The target is an MRH domain of the human cation-independent mannose-6-phosphate receptor: KTCSLSGEQQDVSIDLTPLAQSGGSSYISDGKEYLFYLNVCGETEIQFCNKKQAAVCQVKKSDTSQVKAAGRYHNQTLRYSDGDLTLIYFGGDECSSGFQRMSVINFECNKTAGNDGKGTPVFTGEVDCTYFFTWDTEYACVK

The starting binder is an antibody Fv: VH: QVQLVQSGAEVKKPGASVKVSCKAFGYNFNNDLIHWVRQAPGQGLEWVGWIIISQGSTNYAQKFQGRVTMTRDTSISTAYMELSRLRSDDTAVYYCARLPLFPNYKDIWGQGTMVTVSS VL: DIQMTQSPSSVSASVGDRVTIACRASESVSSYFNWYQQRPGKAPQLLIYAASNLESGVPSRFSGSGSGTDFTLTINSLQPEDFATYYCQQGAYLPTTFGGGTKLEIK

A model of the two together, with the target as the first chain:
């Protein structure tokens, strides 16, 4: 449940807790062939993905019975390096290659983000069952 | 209270366009996916399409491609459906809705907007 | 598109009766299948999701069963407020599609 970074060594304080969704809500990102349901600081509450403890849930638009965990909540790393804030959810459902799906979320500071400052995650691409998102939000702004 | 409230009934002539609004209350509209479904008098339900509110991206049933446009204005928590080149067989009640395509959503429907197309 | 065939198109029944409504999908939809109730003059409301799960607030006299292509909605001990039209819906494939409806009339 690690949603924040405060490091004596990094000299920054970041708290993503305000981005958390509960009560069956999730962020939705359009990945063209897929819909992605995401949460931060919690699992997605989408039925088939919540059984998988997913933080990122991939749903195929042309066959919505195809639902995959694209990263599990308990398999996460939050990093801040050189001004880049990155949240990685890994250990998702296996692809045909045997690789476990994972999601990489790159946050950007935006003090004027919509959605009450929260912004929204935007899918930017996939490489070998790793799914990339960008997310402009005020909650990525360092003190 | 969570609800979707739609604009009032419309009477149109063939060839005209109609734009129906759907205003959301009581929940975070910006994270939502809104469906539009219509029902001709005495008939069943027919899916028109959806809009993903955060990005404004849409998916329309093939039957409506080229005639329907779905938009939203997040500053007033409102979704819109515009249908052009109206024909008499477009006469229907048009609903906006949150539908449980993926279980765990409680469905929420607008009250419906009657669109009558007559010459 | 997935065709959803509902039968019967209408049924007349008495209070207390058991009523069963069938829906067949043209291709397997697994359990991505819902039932809705629409009372006259009202929007539809979800009754059963994922084939067999009752939505919150739905009386236990309603039940759903099936998976794949064949699904049923059963109303045990019909009540006067159950007068409505019932629709099935598949949510597995886009476009999501609905059955033609079953109008339940109380004698």
């Amino acid at each position: 449940k690690t949603c924040s970074l405060s490091g004596e060594q990094q000299d920054v304080s970041i708290d993503l807790t305000p981005l958390a969704q509960s009560g069956g809500s999730s962020y939705i990102s359009d990945g063209k062939e897929y819909l992605f349901y995401l949460n931060v600081c919690g699992e997605t509450e989408i039925q088939f993905c919540n059984k998988k403890q997913a933080a990122v849930c991939q749903v195929k638009k042309s066959d919505t019975s195809q639902v995959k965990a694209a990263g599990r909540y308990h398999n996460q790393t939050l990093r801040y390096s050189d001004g880049d804030l990155t949240l990685i959810y890994f250990g998702g459902d296996e692809c045909s290659s045997g690789f476990q799906r994972m999601s990489v979320i790159n946050f950007e500071c935006n003090k004027t983000a919509g959605n009450d400052g929260k912004g929204t995650p935007v899918f930017t691409g996939e490489v070998d069952c790793t799914y990339f998102f960008t997310w402009d939000t005020e909650y990525a702004c360092v003190k | 209270q969570v609800q979707l409230v739609q604009s009032g009934a419309e009477v149109k002539k063939p060839g005209a366009s109609v734009k129906v609004s759907c205003k959301a209350f009581g929940y975070n509209f910006n994270n939502d996916l809104i469906h539009w479904v219509r029902q001709a008098p005495g008939q069943g339900l027919e899916w028109v399409g959806w809009i993903i509110i955060s990005q404004g991206s849409t998916n329309y049933a093939q039957k409506f491609q080229g005639r329907v446009t779905m938009t939203r204005d997040t500053s007033i928590s409102t979704a819109y459906m515009e249908l052009s080149r109206l024909r008499s067989d477009d006469t229907a009640v048009y609903y906006c809705a949150r539908l449980p395509l993926f279980p765990n959503y409680k469905d929420i429907w607008g009250q419906g907007t009657m669109v009558t197309v007559s010459s | 598109d997935i065709q959803m065939t509902q039968s019967p198109s209408s049924v007349s029944a008495s209070v207390g009766d058991r009523v069963t409504i069938a829906c067949r999908a043209s291709e397997s939809v697994s359990s991505y299948f819902n039932w809705y109730q629409q009372r006259p003059g009202k929007a539809p409301q979800l009754l059963i999701y994922a084939a067999s799960n009752l939505e919150s607030g739905v009386p236990s006299r309603f039940s759903g069963s099936g998976s794949g292509t064949d699904f049923t909605l059963t109303i045990n001990s019909l009540q006067p407020e159950d007068f409505a039209t019932y629709y099935c819906q598949q949510g597995a494939y886009l476009p999501t599609t609905f059955g033609g409806g079953t109008k339940l009339e109380i004698k």

The site spans strand residues Tyr27 to Asp30, Leu35 and Tyr37, a helical turn at Gln47 and Phe48, and loops carrying Gln21, Ile46, Lys61 to Ser65, Asn115 and Thr120. VH covers most of this surface, while VL mainly meets Asp63 to Ser65.

Antibody residues are marked VH or VL, and unmarked residues belong to the target. Numbering is sequential along each chain. All structures are computed, so every effect on binding is a prediction rather than a measurement. Each trial modifies the parent, the best design so far.

## Trial 1: VH 30 and VL 94

The changes are VH p.Asn30Tyr and VL p.Leu94Val. The asparagine hydrogen-bonds to Asn115 and rests against it, and the leucine grazes Lys61. Predicted binding is improved, and this design becomes the parent. VH Tyr30 gives up the hydrogen bond but lies across Asn115 and Thr120, while VL Val94 settles against Lys61. Better packing at either position may account for the gain.

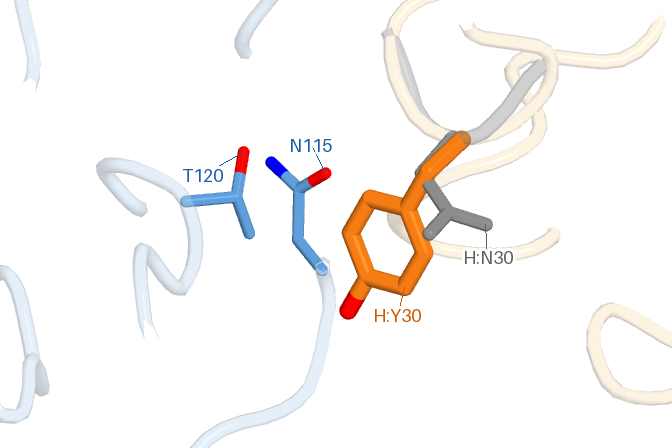
VH p.Asn30Tyr beside Asn115 and Thr120, with the old side chain gray, the new one orange and target residues blue. In every panel, a dashed line is a polar contact in that particular model; only those that persist from model to model count as bonds in the text.

## Trial 2: VH 31 and 104

VH p.Asn31Tyr replaces a residue that hydrogen-bonds to Gln21 and Asn115 and touches Tyr27; VH p.Asn104Gln replaces one that skims Gly24 and Glu45. The pair is expected to reduce affinity and is dropped. VH Tyr31 adds contacts with Gly119 and Thr120, and VH Gln104 reaches Ile46 and Gln47. However, the Gln21 bond disappears and neighboring CDR-H1 contacts are lost, suggesting that the ring crowds this loop.

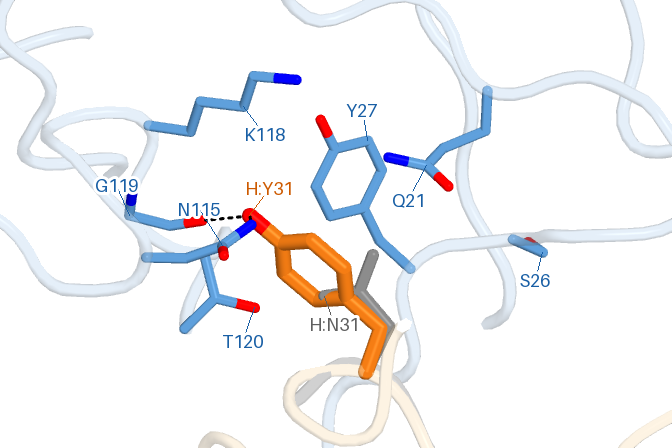
VH p.Asn31Tyr with Gln21, Tyr27, Asn115, Gly119 and Thr120.

## Trial 3: VH 101 and 104

VH p.Leu101Thr shortens a side chain lying against Phe48, and VH p.Asn104Ser shortens one with only marginal contacts. Predicted binding is probably reduced, so the parent stays. Neither new residue holds a steady contact, and VH Asn31 loses its bond to Asn115. The smaller pair may fill the interface less well.

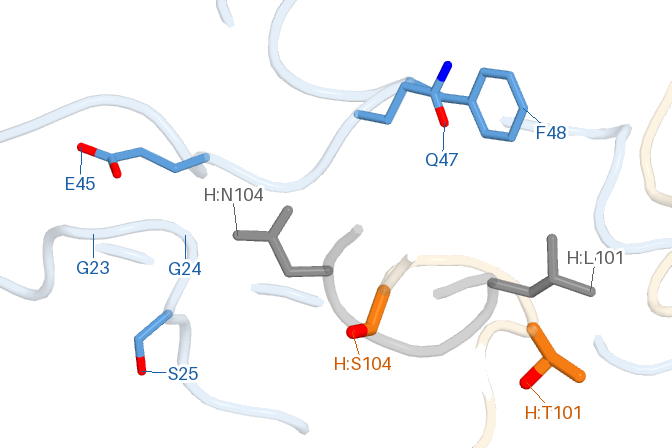
VH p.Leu101Thr and p.Asn104Ser near Gly24, Glu45, Gln47 and Phe48.

## Trial 4: VH 104 and VL 92

VH p.Asn104His alters the same loosely engaged asparagine, while VL p.Ala92Arg replaces an alanine whose backbone hydrogen-bonds to Thr64. The combination is expected to enhance affinity and is carried forward. VH His104 meets Gln47. VL Arg92 keeps the backbone bonds, forms a salt bridge with Asp63 and hydrogen-bonds to Ser65. A long cationic side chain plausibly suits this polar loop, although either change could be responsible.

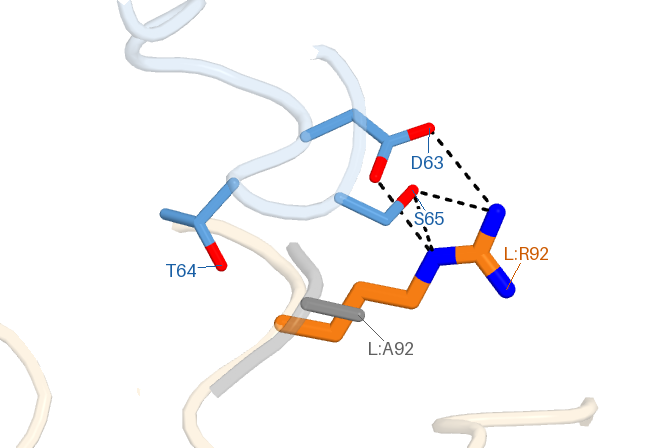
VL p.Ala92Arg with Asp63, Thr64 and Ser65.

## Trial 5: VH 105 and VL 32

VH p.Tyr105His replaces a tyrosine bonded to the Gly24 backbone, and VL p.Tyr32Gln replaces one covering Phe48, Thr64 and Ser65. Predicted binding is unchanged, and the parent is retained. VH His105 preserves the bond and adds Ile46, whereas VL Gln32 keeps only Ser65. New packing by VH Leu101 on Leu35 and Tyr37 may offset the loss.

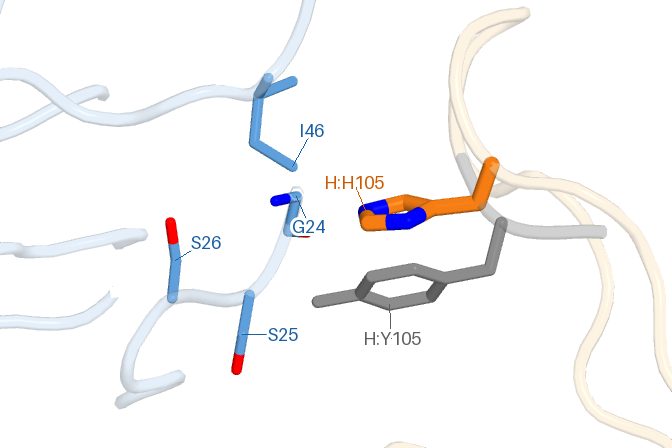
VH p.Tyr105His near Gly24, Ser25, Ser26 and Ile46.

## Trial 6: VL 32 and 91

VL p.Tyr32Thr removes the same ring, and VL p.Gly91Leu adds a side chain where the backbone bonds to Thr64. Together they are predicted to be tolerated, but are not adopted. The backbone bond survives, while VL Thr32 scarcely reaches the target. The tyrosine's packing thus appears replaceable.

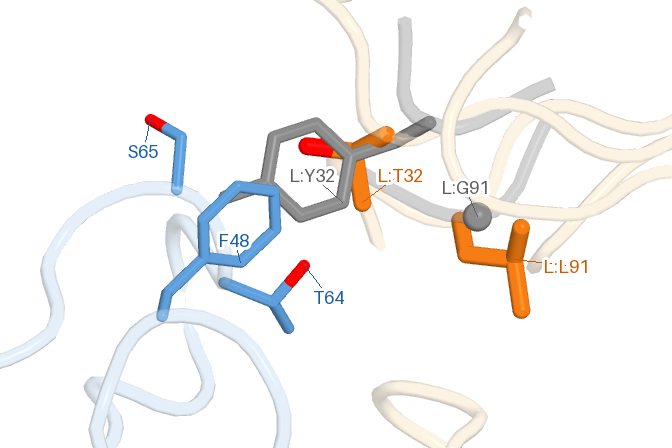
VL p.Tyr32Thr and p.Gly91Leu with Phe48, Thr64 and Ser65.

## Trial 7: VH 104 and VL 32

VH p.His104Gln alters a contact with Gln47, and VL p.Tyr32Leu again replaces the ring over Phe48, Thr64 and Ser65. Predicted affinity holds level, leaving the parent in place. VH Gln104 shifts to Gly23, and VL Leu32 retains Phe48 and Ser65. New CDR-H3 hydrogen bonds to the target backbone may compensate for lost packing.

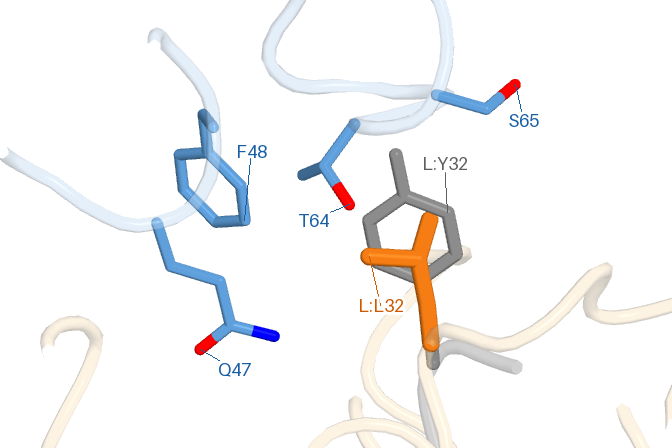
VL p.Tyr32Leu beside Gln47, Phe48, Thr64 and Ser65.

## Trial 8: VH 52, 101 and 103

This trial combines VH p.Ile52Leu, p.Leu101Thr and p.Pro103Gly. The isoleucine contacts Ile28 and Asp30, the leucine now only brushes Phe48, and the proline rests on Ile46. The set is predicted to be slightly advantageous and becomes the parent. VH Leu52 keeps the same partners, VH Thr101 stays marginal, and the VH Gly103 backbone bonds to that of Gln47. The VH Phe102 backbone also bonds to Tyr37. Removing proline may let the loop settle, but no change is tested alone.

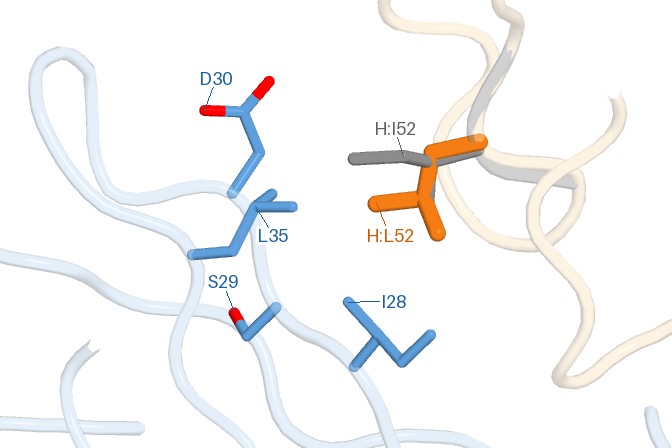
VH p.Ile52Leu with Ile28, Ser29, Asp30 and Leu35.

## Trial 9: VH 50, 55 and 57

CDR-H2 receives VH p.Trp50Met, p.Gln55Asn and p.Ser57Lys. The tryptophan lies against Leu35 and Lys61, the glutamine bonds to the Asp30 backbone, and the serine bonds to its side chain. Predicted binding is greatly reduced, and the changes are discarded. VH Met50 has no stable contact, and VH Asn55 loses the bond. VH Lys57 forms a salt bridge with Asp30 but approaches Lys61. Lost contacts and charge repulsion probably outweigh the new ion pair.

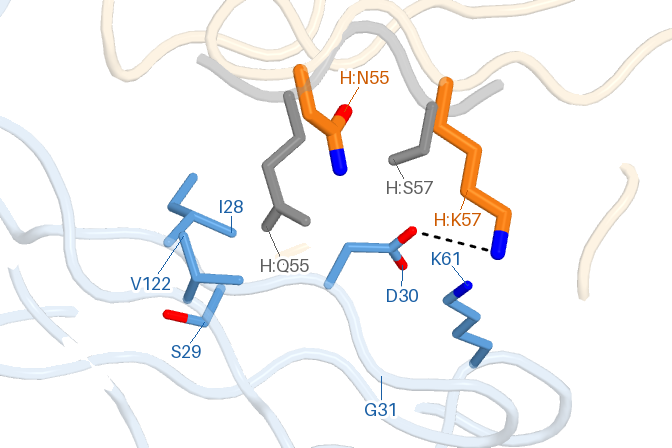
VH p.Ser57Lys and p.Gln55Asn near Ile28, Asp30 and Lys61.

## Trial 10: VL 32 and 49

VL p.Tyr32Ile replaces the ring on Phe48, Thr64 and Ser65, and VL p.Tyr49Ser trims a framework residue that grazes Gln47. No appreciable affinity change is expected, and the parent stands. VL Ile32 retains only Ser65, and VL Ser49 remains peripheral. Neither ring seems essential.

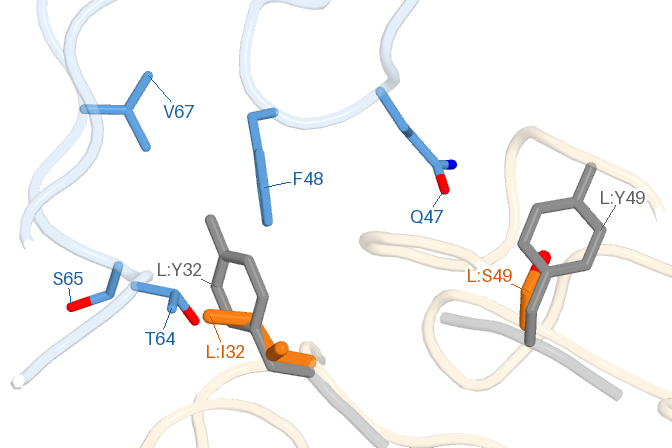
VL p.Tyr32Ile and p.Tyr49Ser with Gln47, Phe48, Thr64 and Ser65.

## Trial 11: VH 30 and VL 92

VH p.Tyr30Asn reverts the residue spanning Asn115 and Thr120, while VL p.Arg92Tyr replaces the arginine engaging Asp63 to Ser65. The pair is predicted to be severely damaging and is rejected. VH Asn30 does not reach Thr120, and VH Asn31 loses its bonds to Gln21 and Asn115. VL Tyr92 still contacts Thr64 and Ser65, but lacks the salt bridge and the backbone-to-backbone bond with Thr64. Disturbing both regions together may explain the large effect.

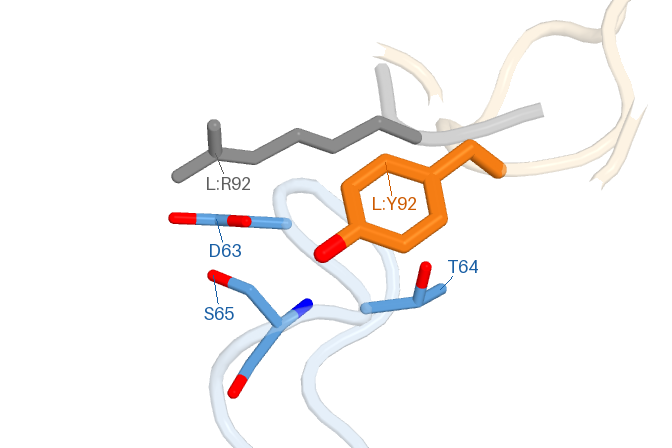
VL p.Arg92Tyr beside Asp63, Thr64 and Ser65.

## Trial 12: VH 28 and 102

VH p.Asn28Ser shortens a hydrogen-bond partner of Asn115, and VH p.Phe102Thr removes a ring lying on Leu35 and Thr64. Predicted binding is unchanged, so neither is kept. VH Ser28 only brushes Asn115, while VH Thr102 loses the packing but preserves the backbone bond to Tyr37. Both original side chains apparently contribute little.

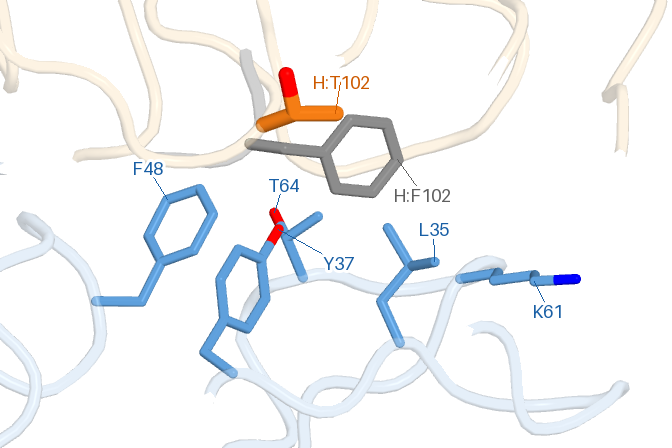
VH p.Phe102Thr among Leu35, Tyr37, Phe48, Lys61 and Thr64.

## Trial 13: VH 104 and VL 92

The changes are VH p.His104Ser, where the backbone bonds to Gln47, and VL p.Arg92Ser, where the side chain engages Asp63 and Ser65. They are expected to reduce affinity slightly, and the parent remains. VH Ser104 disengages, and VH Gly103 also loses its Gln47 bond. VL Ser92 forfeits the side-chain contacts but keeps its backbone bonds to Thr64, which may limit the cost.

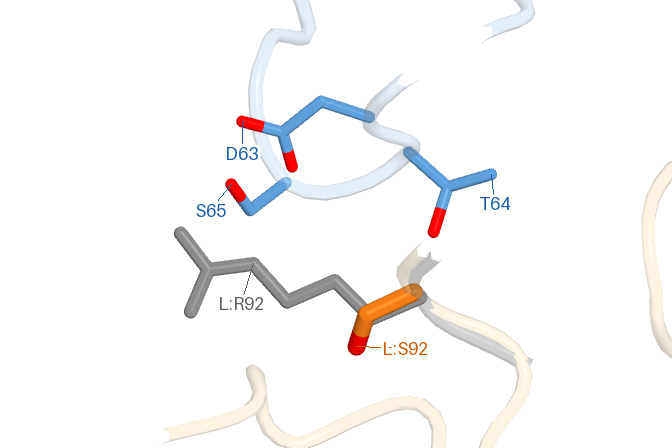
VL p.Arg92Ser with Asp63, Thr64 and Ser65.

## Trial 14: VH 54 and 57, VL 94

VH p.Ser54Asn and p.Ser57His replace serines contacting Thr120 and Asp30, respectively; VL p.Val94Thr replaces a valine now skimming Lys61 and Ser62. Predicted affinity is about equal to that of the parent, which is kept. VH Asn54 hydrogen-bonds to Ile28 and Thr120, VH His57 maintains the Asp30 bond, and VL Thr94 bonds to the Lys61 backbone. Bonds lost elsewhere, to Asn115 and Tyr37, may cancel these gains.

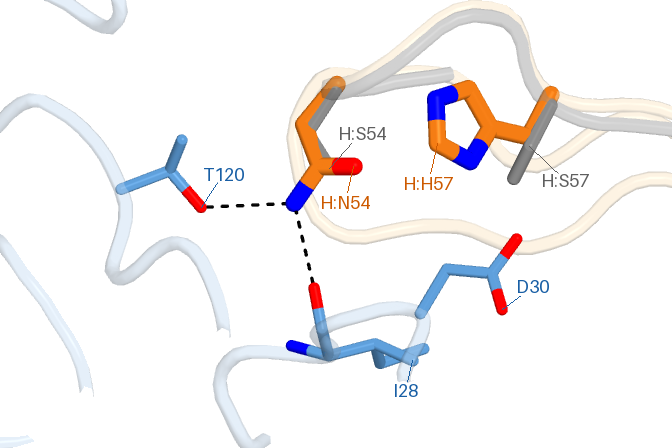
VH p.Ser54Asn and p.Ser57His near Ile28, Asp30 and Thr120.

## Trial 15: VH 33 and 50, VL 93

VH p.Leu33Val and p.Trp50Met accompany VL p.Tyr93Arg. The leucine grazes Ile28 and Leu35, the tryptophan covers Leu35 and Lys61, and the tyrosine rests on Asp63. This set is predicted to be damaging and is abandoned. VL Arg93 gains a salt bridge with Asp63, but VH Met50 again makes no lasting contact, and CDR-H1 loses bonds to Asn115. Loss of the tryptophan, shared with trial 9, is a likely but unisolated cause.

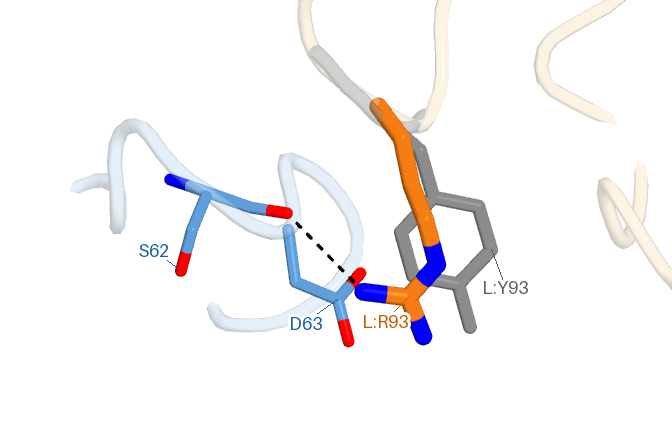
VL p.Tyr93Arg beside Ser62 and Asp63.

## Trial 16: VH 105 and VL 92

VH p.Tyr105Gly removes a ring now lying on Ile46 and Gln47, and VL p.Arg92Ser again removes the charged partner of Asp63. The pair is predicted to be tolerated, without displacing the parent. VH Gly105 merely brushes Gly24, VH His104 finds Gly24 and Ser25, and VL Ser92 retains the Thr64 bonds. The salt bridge therefore seems dispensable here.

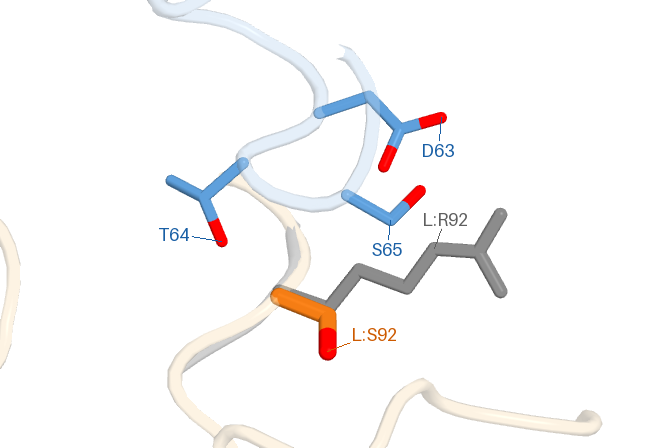
VL p.Arg92Ser near Asp63, Thr64 and Ser65.

## Trial 17: VH 59 and 102

VH p.Asn59Trp enlarges a residue just reaching Lys61, and VH p.Phe102Ile replaces one contacting Leu35, Tyr37 and Thr64. Predicted binding is unchanged, as is the parent. VH Trp59 lies on Lys61 and Ser62, while VH Ile102 moves to Ile46, Gln47 and Phe48. Its backbone bonds to Gln47 replace those from VH Gly103 and VH His104, suggesting an even exchange.

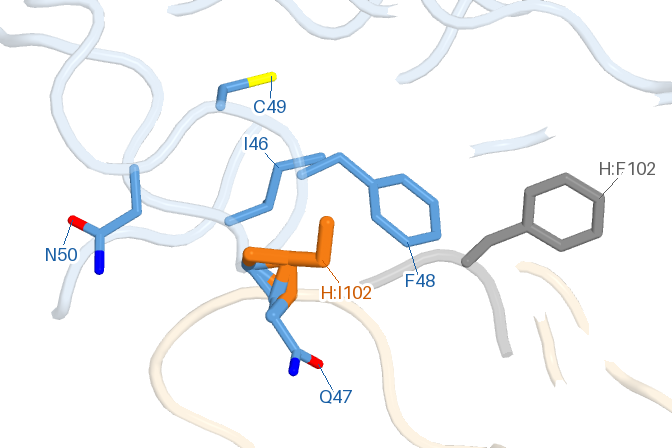
VH p.Phe102Ile with Ile46, Gln47 and Phe48, the old binder overlaid on the new pose.

## Trial 18: VH 104 and VL 93

VH p.His104Thr alters a residue bonded through its backbone to Gln47, and VL p.Tyr93Thr removes the ring on Asp63. The predicted effect is neutral, and neither change is adopted. Both threonines make only glancing contact. VH Phe102 may compensate by packing against Tyr37 and Phe48 and bonding to Gln47.

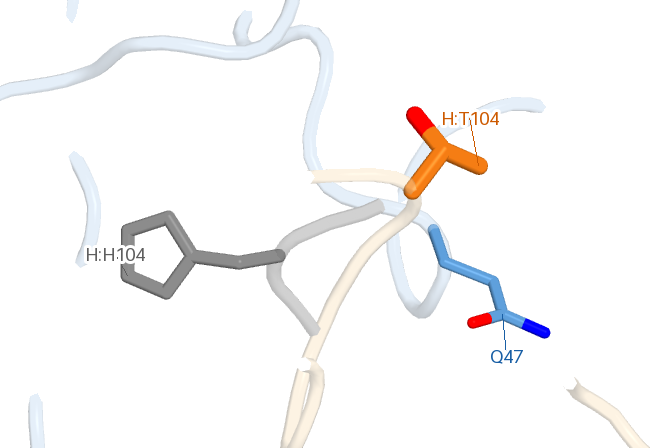
VH p.His104Thr beside Gln47.

## The resulting design

The best design is that of trial 8, whose predicted binding is greatly improved over the start. It carries VH p.Asn30Tyr, p.Ile52Leu, p.Leu101Thr, p.Pro103Gly and p.Asn104His, with VL p.Ala92Arg and p.Leu94Val, and its interface is modeled with confidence.

Its sequence is: VH: QVQLVQSGAEVKKPGASVKVSCKAFGYNFYNDLIHWVRQAPGQGLEWVGWILISQGSTNYAQKFQGRVTMTRDTSISTAYMELSRLRSDDTAVYYCARLPTFGHYKDIWGQGTMVTVSS VL: DIQMTQSPSSVSASVGDRVTIACRASESVSSYFNWYQQRPGKAPQLLIYAASNLESGVPSRFSGSGSGTDFTLTINSLQPEDFATYYCQQGRYVPTTFGGGTKLEIK

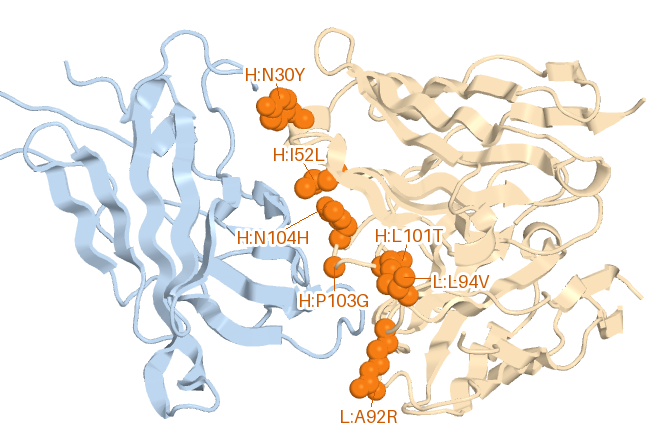
The final complex, with the target pale blue, the binder pale orange and side chains that differ from the start as orange spheres.

## What the predictions favor

Because changes always come in groups, these preferences are inferences. The predictions favor an interface carried by CDR-H1, CDR-H2 and CDR-L3. In VH, that means an aromatic residue at 30 over Asn115 and Thr120, a compact amide at 31 bonded to Gln21, tryptophan at 50 against Leu35, and neutral hydrogen-bond donors at 55 and 57 for Asp30. At VL 92, they favor intact backbone bonding to Thr64; arginine adds a salt bridge with Asp63, although serine costs little or nothing.

CDR-H3 accepts varied side chains and often rearranges its bonds around Gln47, with glycine at VH 103 possibly helping. VL 32 accepts both polar and aliphatic residues. The changes to avoid are methionine at VH 50, a bulky ring at VH 31, lysine at VH 57 near Lys61, and tyrosine at VL 92 combined with loss of the VH 30 ring. A new salt bridge does not improve predicted binding in the trials that also give up the tryptophan's packing.